Fitting a minibinder to the response regulator Rcp1

How do you hold on to a protein surface that is both greasy and charged? Hydrocarbon side chains favor burial, while charges and backbone groups need water or a polar partner. That is the problem posed by this site on Rcp1, a putative response regulator from Terriglobia.

Target sequence: MNASVICAARILVIEDNASDVFLLDRALKKQDFPFELVHLLSGGEALAFIRRQGAYADAENPSLILVDLNLSKYTGEDILREIRCASHLNGVPVCVWSSSRSRKDEALLKELGVTRFITKPSGLGQFMEIGRTIKDLFAGHGGG

Starting binder, 80 residues: MKKEEYEDVVDEIIDLLIALQEKLDQGEEIPDEKLEKMEKLLEKFEKVSKSDDKKELLKVMRREYREVLIKARELRKRRQ

The target offers hydrophobic side chains (Ala18, Phe22, Leu23, Leu124, Phe127, Met128), the positive Arg26 and Lys30, and a loop containing Ser122 and Gly123. The binder faces them with its first and third helices.

Every structure and binding effect here is computed, not measured. A script picks the mutations, and each candidate is built on and compared with the incumbent, the leading design at that point.

1. Is Val60→Ile tolerated without loss of affinity? Result: yes, predicted affinity is about unchanged. Val60, on the binder's third helix, has no consistent partner, whereas the longer Ile reaches target Leu124. Binder Arg63 and Glu64 also gain hydrogen bonds to the target's backbone. These additions bring no clear benefit, and Val stays.

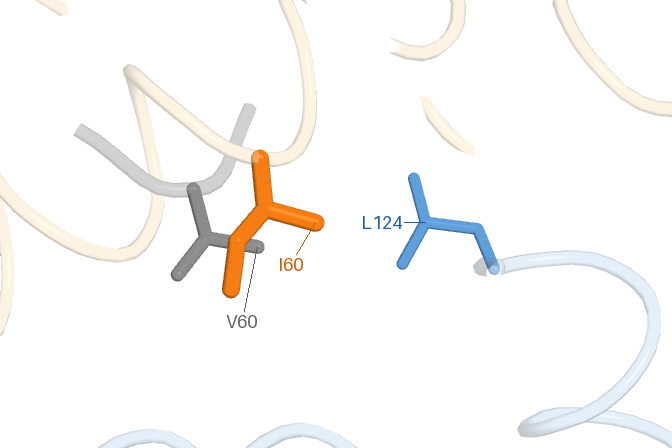
Val60→Ile beside target Leu124, with the old side chain gray, the new one orange and target residues blue. Throughout, dashed lines are the polar contacts of just the one model drawn; the text counts only contacts that most of the models share.

2. Is the Glu64→Trp variant a stronger or weaker binder than the incumbent? Result: much stronger, by prediction. On the third helix, Glu64 rests against target Leu124. Trp spreads across target Leu23, Gly123, Leu124 and Phe127 and hydrogen-bonds to the backbone of Ser122. A broad ring with an NH donor plausibly suits this oily patch better than a carboxylate. Although the first helix loses contact with target Gly125 and Met128, Trp64 is carried forward.

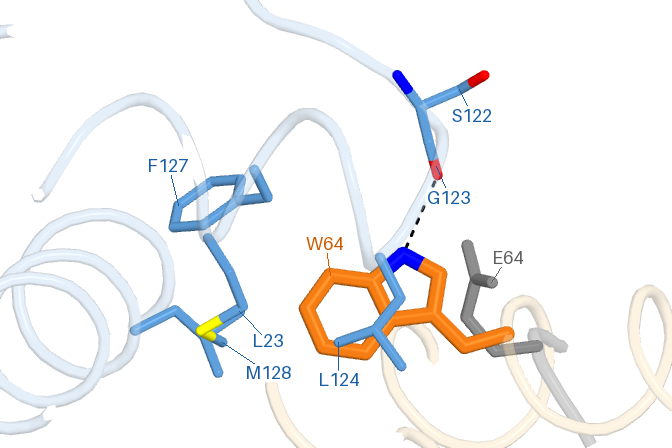
Glu64→Trp with target Leu23, Ser122, Gly123, Leu124, Phe127 and Met128.

3. Does Leu57→Tyr gain or lose affinity? Result: it is predicted to lose a great deal. Leu57, also on the third helix, nestles against target Phe22 and Leu23. Tyr keeps Phe22 but trades Leu23 for Ser19, and binder Asp53 loses target Ala18. The long, rigid ring probably cannot fit where the branched Leu does, so Leu stays.

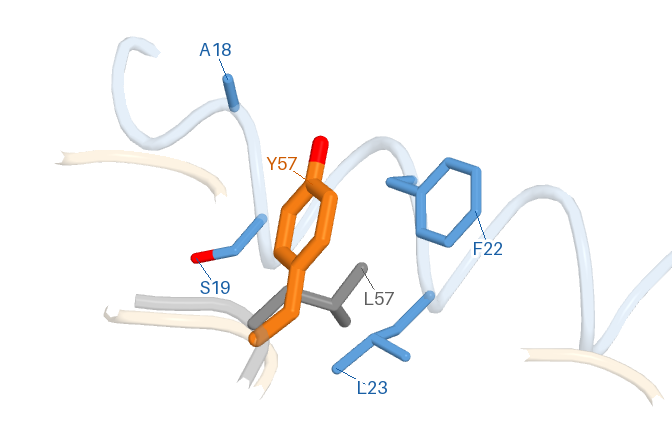
Leu57→Tyr with target Ala18, Ser19, Phe22 and Leu23.

4. What's the likely effect of Arg63→His? Result: no real change in predicted binding. Either side chain at this third-helix position hydrogen-bonds to the backbone of target Ser122, suggesting that Arg's length and full charge are dispensable. The incumbent keeps Arg.

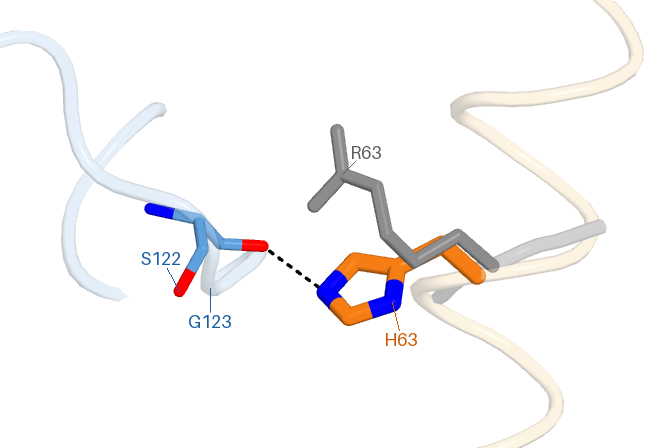
Arg63→His beside target Ser122 and Gly123.

5. Can the binder take Asp53→Tyr without losing affinity? Result: yes, and predicted affinity even improves. Asp53, early in the third helix, meets only target Ala18, while Tyr covers Ser19 and Phe22 too. Binder Leu57 also picks up target Ser19, and Trp64 reaches Met128. An uncharged side chain seems to suit this largely nonpolar spot, and Tyr53 joins the incumbent.

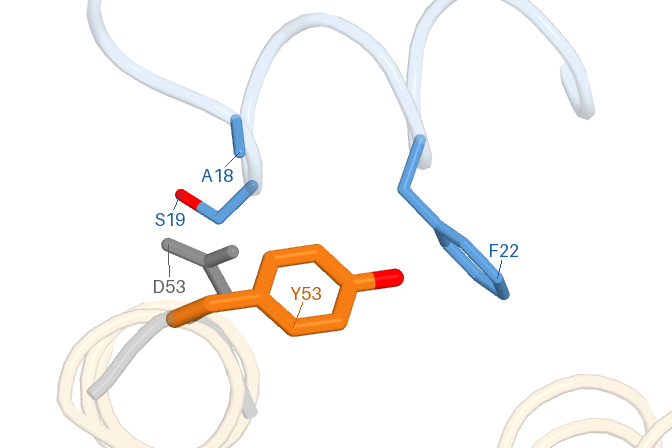
Asp53→Tyr with target Ala18, Ser19 and Phe22.

6. Is a candidate with Lys3→Gln and Trp64→Ala stronger or weaker? Result: it is predicted to be far weaker. Lys3, in a loop near the binder's start, has no regular target contact, while Trp64 spans the patch from target Leu23 to Met128. The candidate cannot be placed reliably on the target. Shrinking that ring to a methyl group is the likelier cause, though the mutations are not tested separately. Both are dropped.

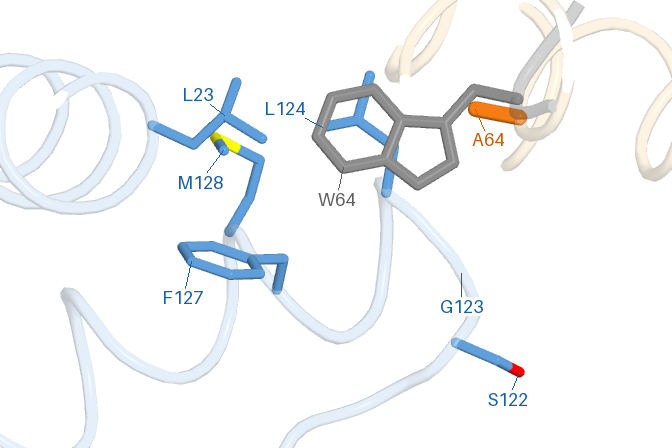
Trp64→Ala with target Leu23, Ser122, Gly123, Leu124, Phe127 and Met128.

7. Does affinity rise or fall with Val10→Asn? Result: it is predicted to fall sharply. Val10, on the binder's first helix, lies against target Phe22; with Asn, no dependable binding arrangement emerges. A polar amide is presumably costly to bury against that ring, and it may also unsettle the helix. Val stays.

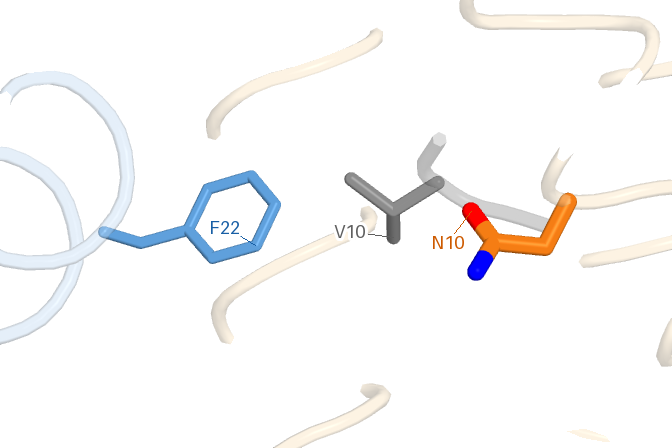
Val10→Asn beside target Phe22.

8. What should we expect from Glu56→Asn? Result: a gain in predicted binding. Glu56, on the third helix, leans on target Ser19, which the shorter Asn only grazes. No new contact explains the gain, though removing a charge from the interface's edge may help. Asn56 is carried forward.

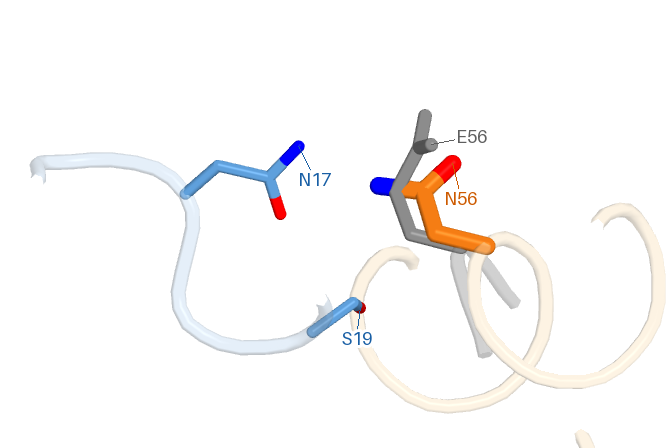
Glu56→Asn near target Asn17 and Ser19.

9. Are Trp64→Tyr and Glu67→Leu tolerated together? Result: no, predicted affinity drops steeply. Tyr64 keeps target Leu23, Gly123 and Leu124 but gives up Phe127, Met128 and the hydrogen bond to Ser122. Binder Arg63 loses its bond to Ser122 as well. One helical turn along, Glu67 skims target residues 122 to 124, and Leu skims only Ser122. The smaller ring looks like a poor substitute, but Leu67 may share the blame. Neither is kept.

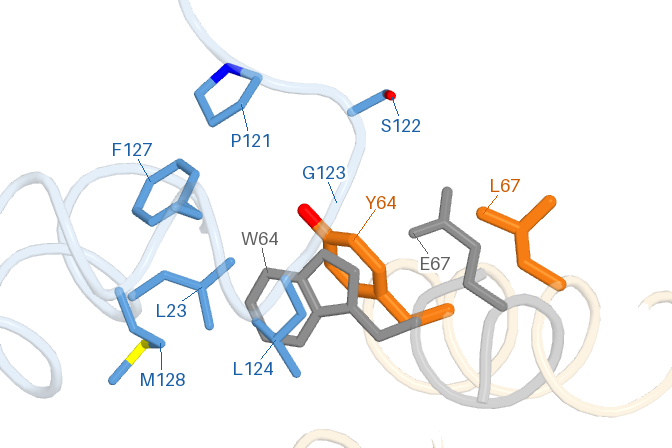
Trp64→Tyr and Glu67→Leu with target Leu23, the Pro121 to Leu124 stretch, Phe127 and Met128.

10. Does Tyr6→Trp make a stronger or weaker binder? Result: neither, it is modelled about on par. In the incumbent, Tyr6 on the first helix has no lasting target contact, whereas Trp reaches target Phe22. Other binder residues already cover that ring, so more may add little. Tyr stays.

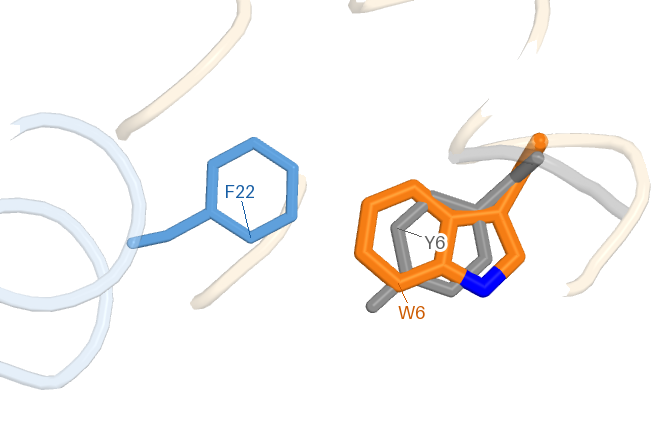
Tyr6→Trp beside target Phe22.

11. Does Glu67→Asp gain or lose affinity? Result: no clear gain or loss is predicted. Glu67 brushes target Ser122, Gly123 and Leu124, and the shorter Asp falls out of regular contact. Those light touches apparently contribute little. The incumbent keeps Glu.

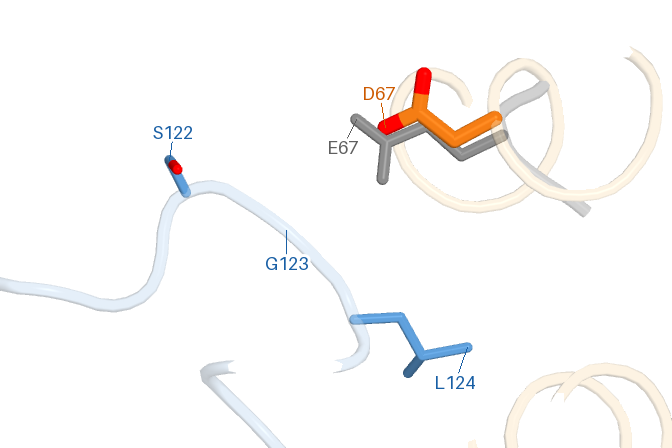
Glu67→Asp near target Ser122, Gly123 and Leu124.

12. What's the likely effect of Gln21→Lys with Tyr53→Leu? Result: a predicted gain in binding. On the first helix, Gln21 only grazes target Leu124, while Lys lies against Leu124 and Met128, probably using its hydrocarbon stem. Leu53 keeps target Ala18 and Ser19 but loses Phe22 and a backbone hydrogen bond to Ser19. Binder Tyr6, Ile14 and Leu17 gain target Phe22, Phe127 and Leu124 respectively, while binder Ile18 leaves Leu124. Neither mutation can be credited alone, and both enter the incumbent.

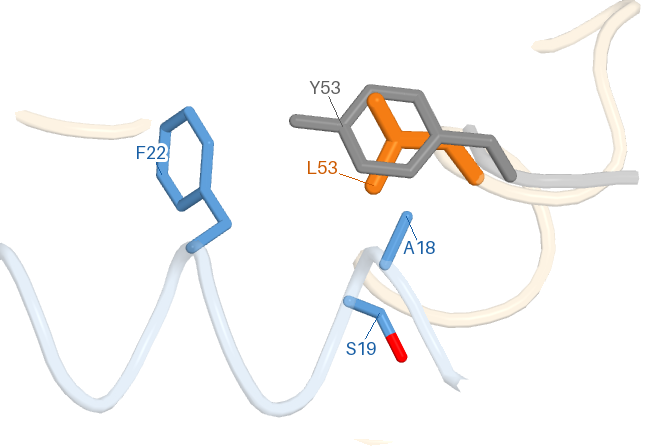
Tyr53→Leu with target Ala18, Ser19 and Phe22.

13. Are Glu7→Asp and Asp15→Ser tolerated without loss of affinity? Result: no, predicted affinity declines. Both sit on the first helix. Glu7 contacts target Phe22 and forms a salt bridge with Arg26, which the shorter Asp hardly reaches. Ser15 replaces Asp's salt bridge to target Lys30 with a hydrogen bond. Weaker charge pairing is a reasonable explanation, though each mutation's share is unknown. Both are dropped.

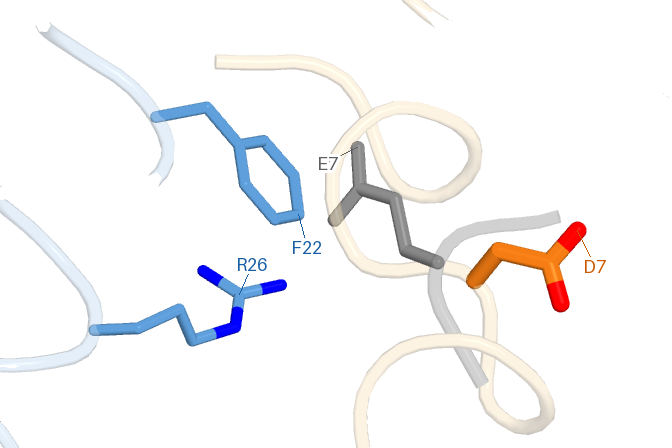
Glu7→Asp with target Phe22 and Arg26.

14. Is the Leu17→Val variant stronger or weaker than the incumbent? Result: about level in predicted binding. Both side chains touch target Leu124 from the first helix, and binder Ile14 gains contact with target Arg26. A smaller hydrophobic group seems sufficient, but Leu stays.

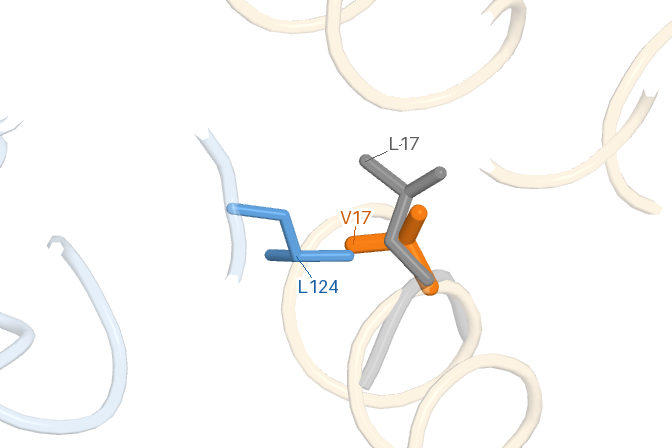
Leu17→Val beside target Leu124.

15. Does affinity rise or fall with Ile18→Val? Result: it is predicted to hold steady. Next along the binder's first helix, Ile18 contacts target Lys30 and Met128, while Val keeps only Met128. The touch on Lys30 appears expendable. The incumbent keeps Ile.

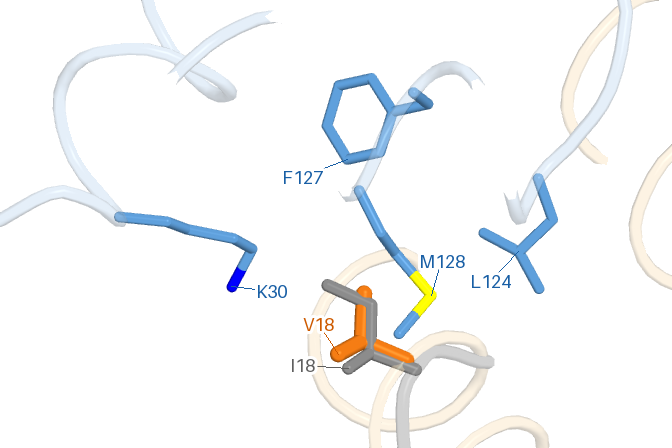
Ile18→Val with target Lys30, Leu124, Phe127 and Met128.

16. What should we expect from Lys59→Arg? Result: essentially the same predicted binding. Neither side chain at this third-helix position engages the target consistently, and the swap preserves the positive charge. Lys stays.

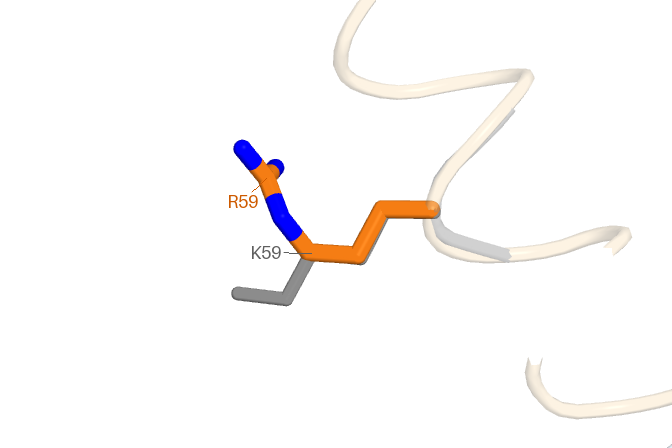
Lys59→Arg, with no target residue close enough to be drawn.

17. Can the binder take Glu7→Tyr and Asp15→Leu without losing affinity? Result: no, the predicted loss is large. Tyr7 still touches target Phe22 but cannot form a salt bridge with Arg26. Leu15 loses target Lys30 altogether, and binder Tyr6 slips off Phe22. Removing both charge pairs probably drives the loss, although neither mutation is isolated. The incumbent stands.

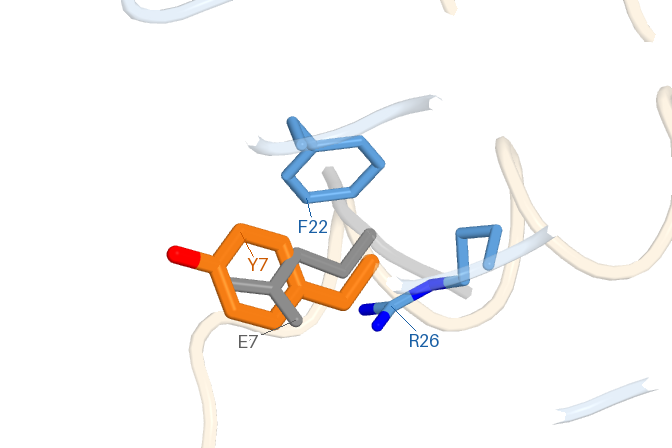
Glu7→Tyr with target Phe22 and Arg26.

The best design overall is candidate 12, carrying Gln21→Lys, Asp53→Leu, Glu56→Asn and Glu64→Trp. It is predicted to bind far better than the starting design, with a confidently modelled interface.

Final binder: MKKEEYEDVVDEIIDLLIALKEKLDQGEEIPDEKLEKMEKLLEKFEKVSKSDLKKNLLKVMRRWYREVLIKARELRKRRQ

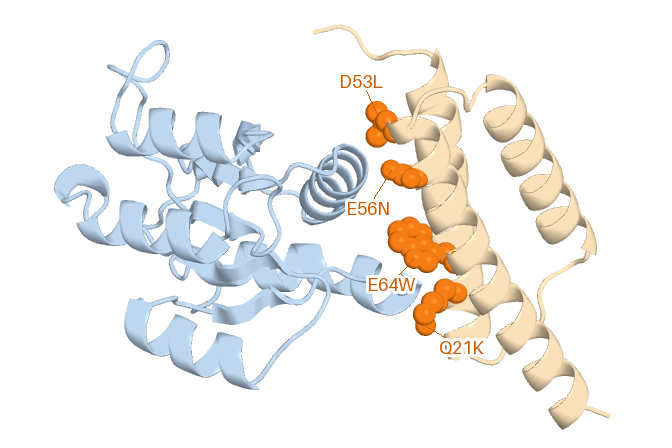
The final complex, with the target pale blue, the binder pale orange and side chains that differ from the start as orange spheres.

So what does this target want? The predictions favor a well-fitted hydrophobic center. Binder position 64 does best with Trp, covering target Leu23, Gly123, Leu124 and Phe127. Binder Val10 and Leu57 supply compact, nonpolar surfaces against target Phe22, with Leu57 also reaching Leu23. Beside them, the predictions favor keeping the binder's acidic Glu7 and Asp15, which join Asp11 in pairing with target Arg26 and Lys30.

Near target Ala18 and Ser19, uncharged residues are favored: Asn at binder position 56, and Tyr or Leu at 53. Leu53 is supported only in combination with binder Lys21, which lies against target Leu124 and Met128. Binder positions 6, 17, 18, 59, 60, 63 and 67 accept the conservative swaps tried with little predicted change.

The computed outcomes argue against the polar Asn at binder position 10 and the bulky Tyr at 57. On the evidence of paired mutations, they also discourage shrinking Trp64 or giving up the salt bridges at positions 7 and 15.